# Designing a minibinder against phosphinothricin acetyltransferase

The binder covers a patch of bacterial phosphinothricin acetyltransferase made of a helix face, the exposed strand near the N-terminus, and the C-terminal strand with its neighboring loops. Charged and nonpolar side chains lie close together here, beside accessible backbone.

Target sequence: MPAPLIRPATVSDFPAIAALTNHFIANTTIHFGTTPVTADELTAAWLQSRDTYPQLVAELDGRFAGFAKAYRWREREAYAKTAEVGIYILLDLHRRGVGRALYSALLDDCRTRGFHTAIGGIALPNEPSIRLHEKLGFTHIGTFRECGYKHGAWRDVAFYQMMLG

Starting binder, 70 residues: MSKLLLKEAETTSGKYELFVFKVTDGDKIYYLLKIIDLTGSEYDAEKYEFETEEDALAEFKRKKEELEKE

Backbone model:
């Protein structure tokens, strides 16, 4: 089995990150974006935020396999030490532990940067993401019914929380 | 810094997740055993560093055997 590599994102990753993001925008309900994004837009956003919020990439066999990122949960300063977190993977890597390794590396980085807690929102249905959050020890906080609208239907969002210390 | 995942396992009980990474940090290379304790209410990842892959894998095996008893 090829050994996955986990590393910080670089500028050269953003074409692949954009392609994966756009795949989820177009073909699933698990990303609430409705309009394609460009690599340049994602790069610019990352450059503005990377000193505060980590973004990591996984490679498999030297090829891009997915990414995990943290971002601002809410704007008010009182929330500054709360990170929202997410993970997107090209292939089902749960059997190989890549998702757990990548996401826990993101949580390590968030803790090192001083975040007190991490919050993940999961648009339903998404059983693989639920299993990943539960396997890493996130606590289910609750599910907002029909709080997102995409592809002509209302979508539930489950929220999970991890205390980082 | 980059982390190459050399080995991973979950204990049979599901209480622990173990990883061994080869870590490259500039000119430094070391091996990291990371153990996530899933039994608590907070993120709990213990980390042990080794100069060689052999030592990291030996400790991985020993810790996994110990934790399987829980």

Binder strand 1 pairs with target P4 and I6. Strands 1 and 2 face target R100, A101 and K135, strands 3 and 4 reach target D108, and the loop between the latter strands lies along target M163.

All structures and outcomes here are computational predictions, not experimental measurements. Each variant is compared with the parent sequence, the best design up to that point. Swaps always refer to binder residues.

## 1. K3->L

K3->L ranks better and becomes the parent sequence. Either residue in this strand 1 position hydrogen-bonds to target I6 through its backbone, while neighboring binder S2 now touches target R7. Leucine may help the strand settle, although its own contacts do not explain the gain.

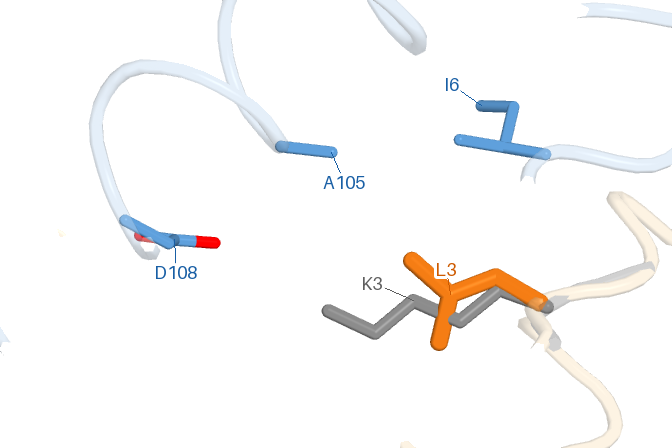
K3->L near target I6, A105 and D108, with the old side chain gray, the new one orange and target residues blue. Dashes in these pictures mark polar contacts in a single prediction; the description keeps to bonds found in a majority of the models.

## 2. E17->D + A45->Q

E17->D + A45->Q ranks worse, so the parent sequence stays. The shorter acid on strand 2 keeps its salt bridge to target R100. On strand 4, alanine only grazes the target, whereas glutamine hydrogen-bonds to target D108. These contacts offer no clear reason for the decline.

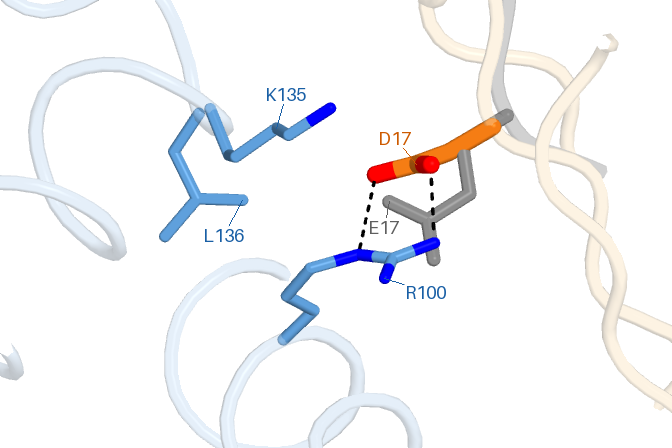
E17->D with target R100, K135 and L136.

## 3. Y43->S

Y43->S ranks far lower and is discarded. The loop tyrosine nestles against target L107, D108, R111, M162 and L164, with hydrogen bonds to target S104, D108, R111 and M163. Serine touches only target G137, and binder L38 and E42 lose their contacts too. The large ring appears to anchor the whole loop.

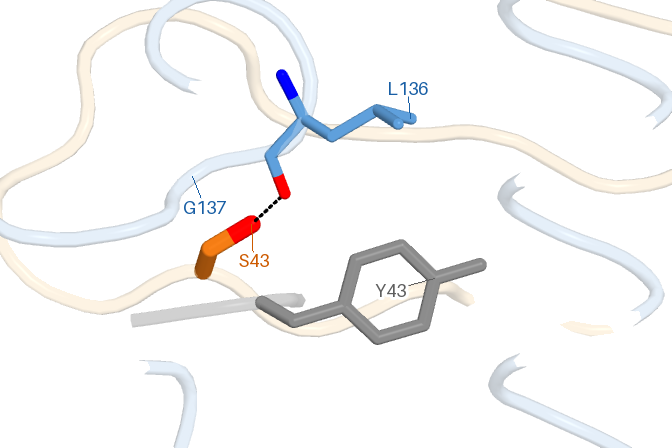
Y43->S near target L136 and G137, with the old binder laid onto the new pose.

## 4. L38->V + E42->T

L38->V + E42->T is expected to help, and both loop swaps are carried forward. Valine retains leucine's contact with target L136 and adds target K135, while threonine rests against target M163 as glutamate did. Compact, branched side chains may fit this loop more snugly, but their contributions cannot be separated.

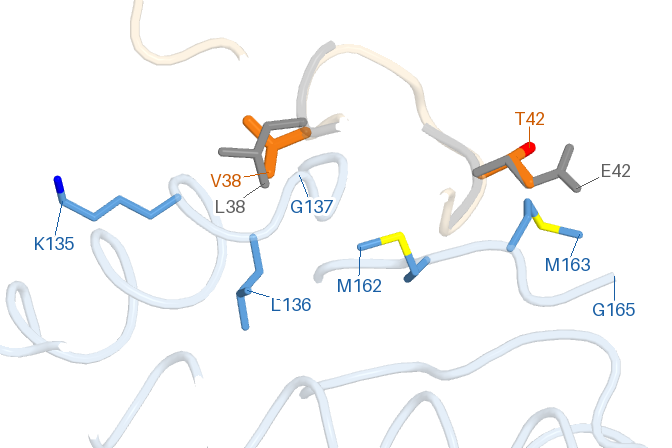
L38->V + E42->T among target K135, L136, G137, M162, M163 and G165.

## 5. L3->I + E8->S + K34->T

L3->I + E8->S + K34->T ranks far worse and is dropped. Isoleucine adds side-chain contact with target I6. However, serine gives up the salt bridge from strand 1 to target R100, and threonine on strand 3 loses lysine's links to target S104 and D108. Binder Y43 also sheds hydrogen bonds. The lost polar pairings plausibly outweigh the extra packing.

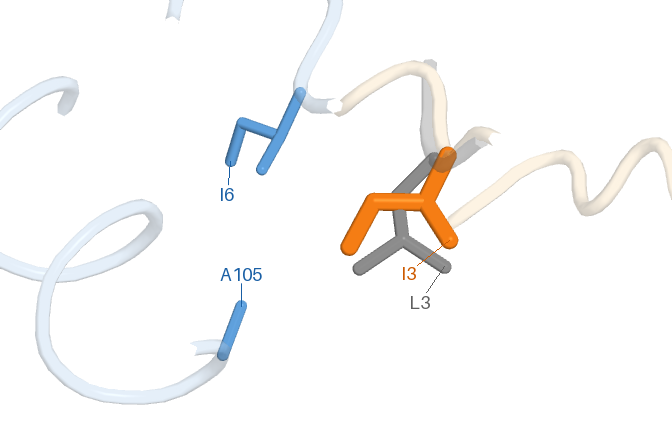
L3->I beside target I6 and A105.

## 6. M1->L + L5->N + E8->Y

M1->L + L5->N + E8->Y is expected to hurt greatly, leaving the parent sequence in place. The terminal residue still only brushes the target, and asparagine preserves the backbone pairing with target P4 while reaching target A101. Tyrosine leans on target R100 without glutamate's salt bridge, and binder E17 loses that arginine as well. Stripping R100 of these acidic partners is a possible cause.

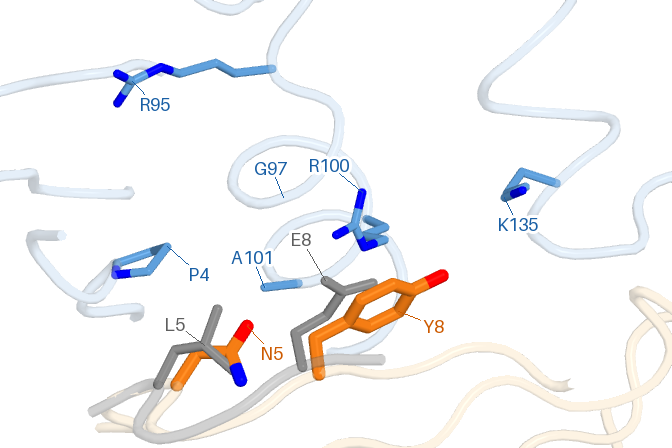
L5->N + E8->Y around target P4, G97, R100, A101 and K135.

## 7. V38->I + S41->E + K47->P

V38->I + S41->E + K47->P ranks far lower and is set aside. Isoleucine keeps target K135 but leaves target L136 to binder I36. Glutamate loses serine's backbone bond to target M163, and proline removes the salt bridge from strand 4 to target D108. Binder T42 and Y43 also lose contacts. Proline lacks a backbone NH and may distort the strand, though any of these swaps could contribute.

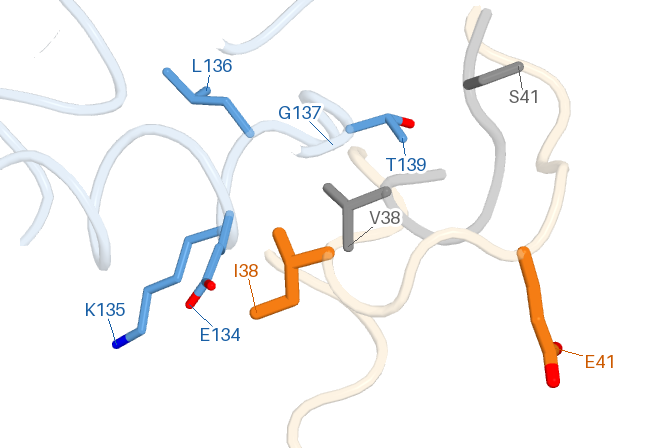
V38->I + S41->E near target E134, K135, L136, G137 and T139.

## 8. L4->D + S41->N + Y43->M

L4->D + S41->N + Y43->M ranks far worse and is not retained. Aspartate largely gives up leucine's packing against target A3 and L5. Asparagine keeps the backbone bond to target M163 and adds a hydrogen bond to target T139. Methionine still meets target L107, M162 and L164 but abandons target S104, D108 and R111. Poorer packing at both ends of the interface may be responsible.

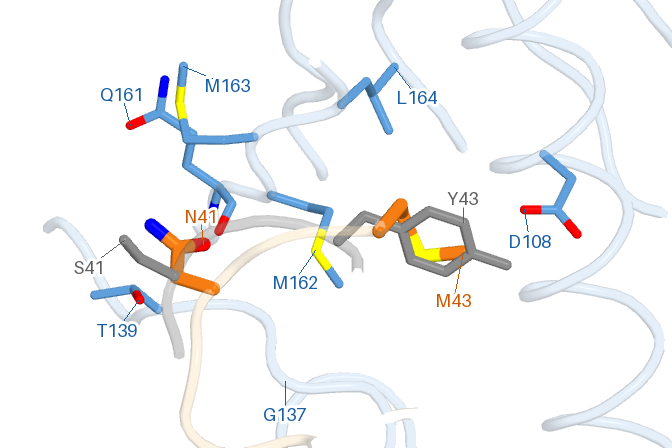
S41->N + Y43->M with target D108, G137, T139 and Q161 through L164.

## 9. L5->R + E10->L + Y43->W

L5->R + E10->L + Y43->W is expected to hurt badly, and the parent sequence stands. The variant cannot be placed reliably on the target, so its contacts are unknown. The swaps replace a leucine against target P4, remove an acid paired with target R100 and K135, and enlarge the anchoring ring. Any of these might unseat the binder.

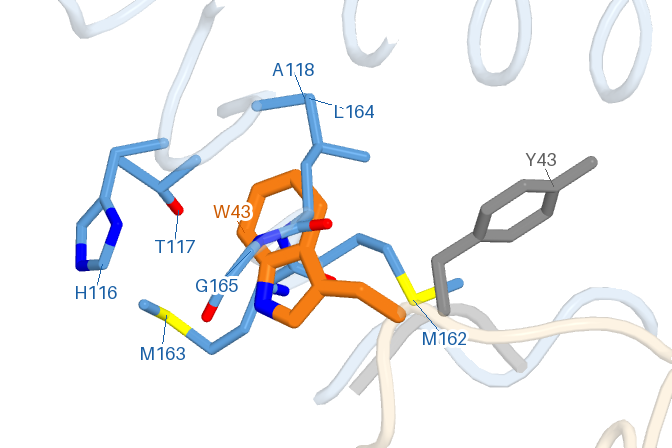
Y43->W laid onto the earlier design's pose, near target H116 through A118 and M162 through G165.

## 10. F19->Y + K34->E

F19->Y + K34->E ranks far lower and is rejected. Its position on the target is also uncertain. In the parent sequence, the phenylalanine on strand 2 covers target R100 and A101, and the lysine bonds to target S104 and D108. Glutamate could repel D108, while the added hydroxyl may be hard to accommodate.

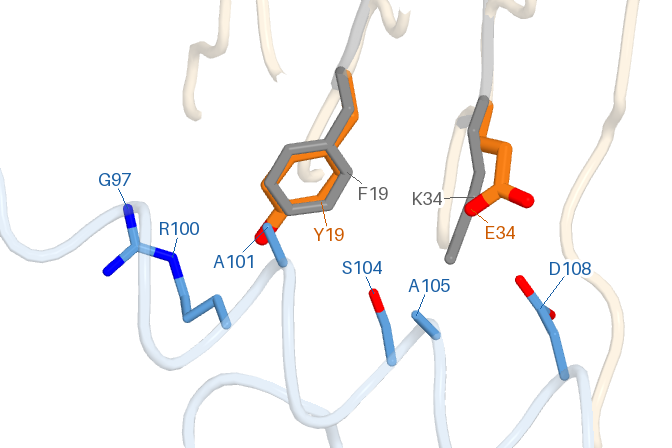
F19->Y + K34->E laid onto the earlier design's pose, with target G97, R100, A101, S104, A105 and D108.

## 11. S41->G + Y43->F

S41->G + Y43->F ranks about the same, so the parent sequence is unchanged. Glycine adds a backbone bond to target G137. Phenylalanine loses the hydrogen bonds to target S104, D108 and R111 but preserves most of the packing and the backbone bond to target M163. The ring seems more important than its hydroxyl, although glycine may be offsetting a loss.

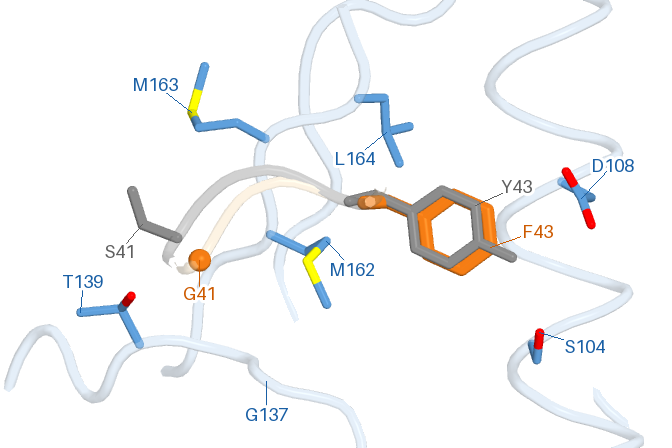
S41->G + Y43->F among target S104, D108, G137, T139 and M162 through L164.

## 12. E10->L + A45->F

E10->L + A45->F ranks far worse and goes no further. Leucine touches target K135 but cannot replace glutamate's salt bridges to it and to target R100. Phenylalanine reaches target R111, which binder Y43 no longer lies against. Both lost charge pairing and crowding near the tyrosine are plausible costs.

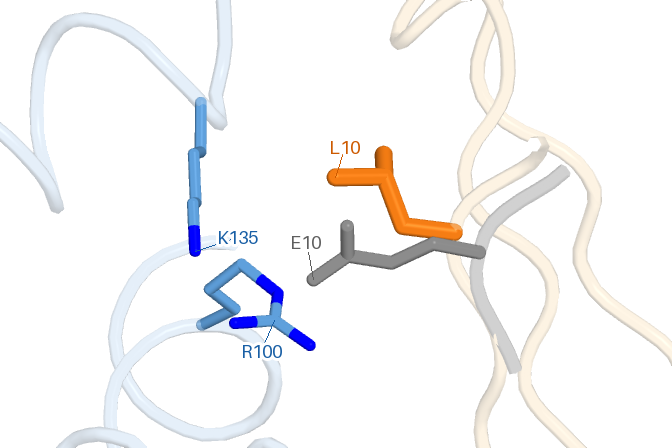
E10->L beside target R100 and K135.

## 13. E17->Q + F21->L + S41->I

E17->Q + F21->L + S41->I is expected to hurt considerably and is discarded. No dependable binding arrangement emerges. The swaps neutralize a partner of target R100, remove the strand 2 ring over target A101, and add bulk where the loop pairs with target M163. Which matters most is unresolved.

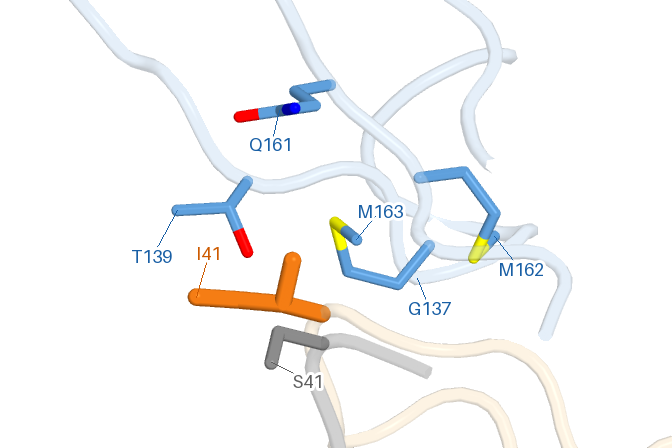
S41->I laid onto the earlier design's pose, near target G137, T139 and Q161 through M163.

## 14. E8->N + E51->K

E8->N + E51->K ranks level with the parent sequence and is not adopted. Asparagine trades the salt bridge to target R100 for a hydrogen bond to the backbone of target R96. Binder position 51, in a loop, has no lasting target contact either way. The charge at binder position 8 thus appears replaceable, perhaps because other acids still serve R100.

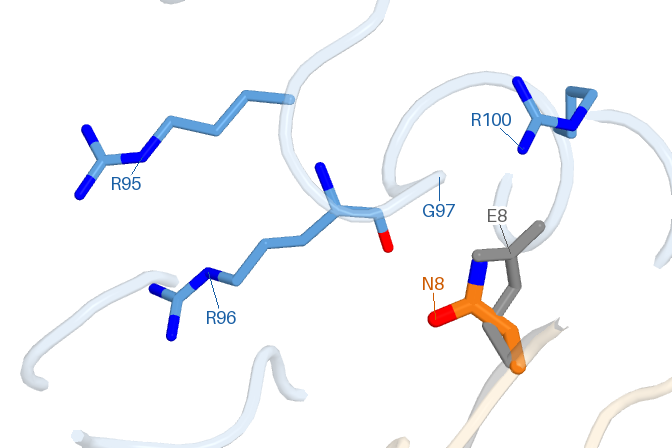
E8->N near target R95, R96, G97 and R100.

## 15. E10->Y

E10->Y ranks lower, and glutamate stays. Tyrosine lies against target R100 and K135, hydrogen-bonding to the former and to the backbone of the latter, but the salt bridges disappear. Binder Y43 also slips off target R111. This isolated swap suggests that negative charge suits these basic residues better than neutral contacts do.

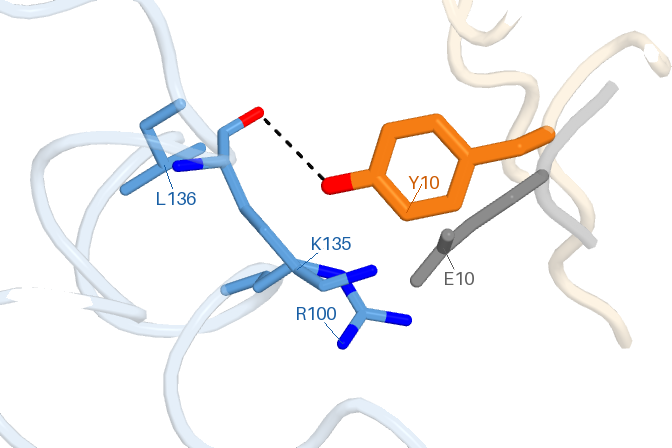
E10->Y with target R100, K135 and L136.

## 16. E17->D + S41->G + E59->D

E17->D + S41->G + E59->D ranks higher and becomes the parent sequence. Aspartate 17 maintains the salt bridge to target R100, and glycine again bonds to the backbones of target G137 and M163. Position 59, in the binder's helix, makes no steady contact. Binder Y43 gains packing against target S104 but loses its hydrogen bond to target R111, and binder V38 leaves target K135.

Glycine's flexibility may let the loop fit closely while the tyrosine keeps its hydroxyl. No swap is isolated, however, and E17->D also appears in the lower-ranking variant 2.

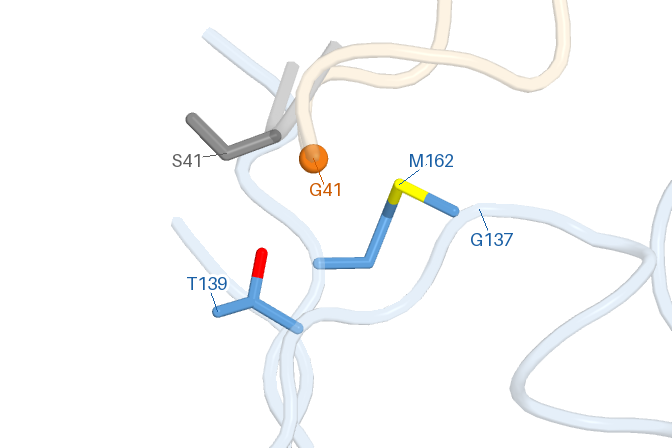
S41->G beside target G137, T139 and M162.

## 17. L3->V + L4->H

L3->V + L4->H ranks worse, so both leucines remain. Valine keeps the backbone bond to target I6 and adds packing there, histidine still touches target A3 and L5, and binder L5 gains target V98. The contacts leave the decline unexplained, though polar histidine may suit this nonpolar spot poorly.

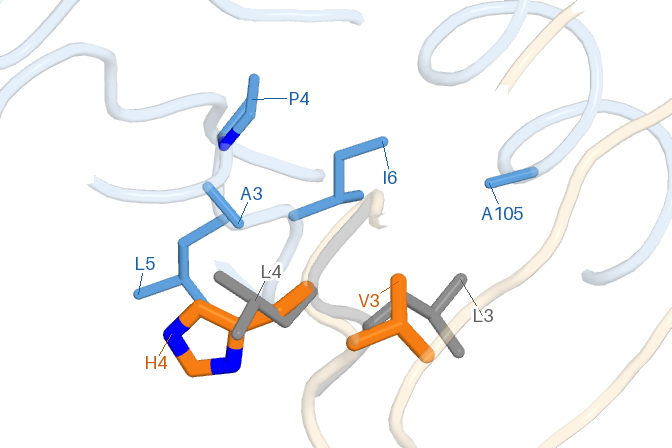
L3->V + L4->H along target A3 through I6, with target A105.

## The resulting design

Variant 16 is the best overall. It ranks far better than the start and has a confidently predicted interface, carrying K3->L + E17->D + L38->V + S41->G + E42->T + E59->D.

Final sequence: MSLLLLKEAETTSGKYDLFVFKVTDGDKIYYLLKIIDVTGGTYDAEKYEFETEEDALADFKRKKEELEKE

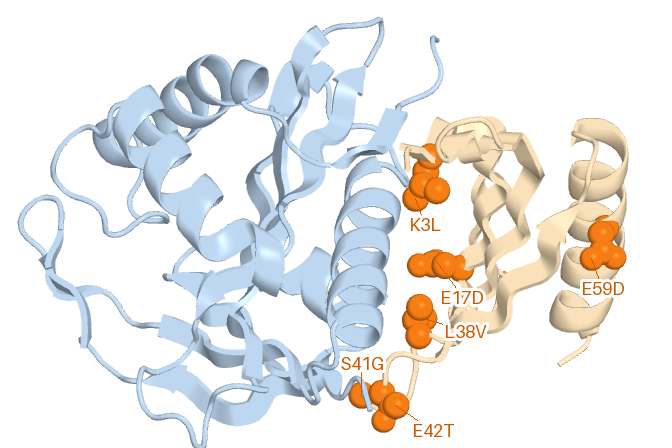
The final complex, with the target pale blue, the binder pale orange and side chains that differ from the start as orange spheres.

## What this target wants from a binder

The predictions favor an aromatic anchor at binder position 43, against target L107, M162 and L164. Tyrosine serves well, and phenylalanine is tolerated alongside binder G41. The best design surrounds it with compact V38, G41 and T42, pairing the loop's backbone with target G137 and M163.

They also favor complementary charges: acids at binder positions 10 and 17 for target R100 and K135, and lysines at binder positions 34 and 47 for target D108. Evidence is most direct for position 10, while position 8 can accept asparagine. Binder leucines 3 to 5 line the target's N-terminal strand, and binder F19 and F21 cover target A101, though most of these are tested only in combination.

The changes to avoid are shrinking the anchor to serine and neutralizing binder E10. With less certainty, the predictions also disfavor removing the lysines, enlarging binder positions 41 or 45, and putting polar side chains at binder position 4.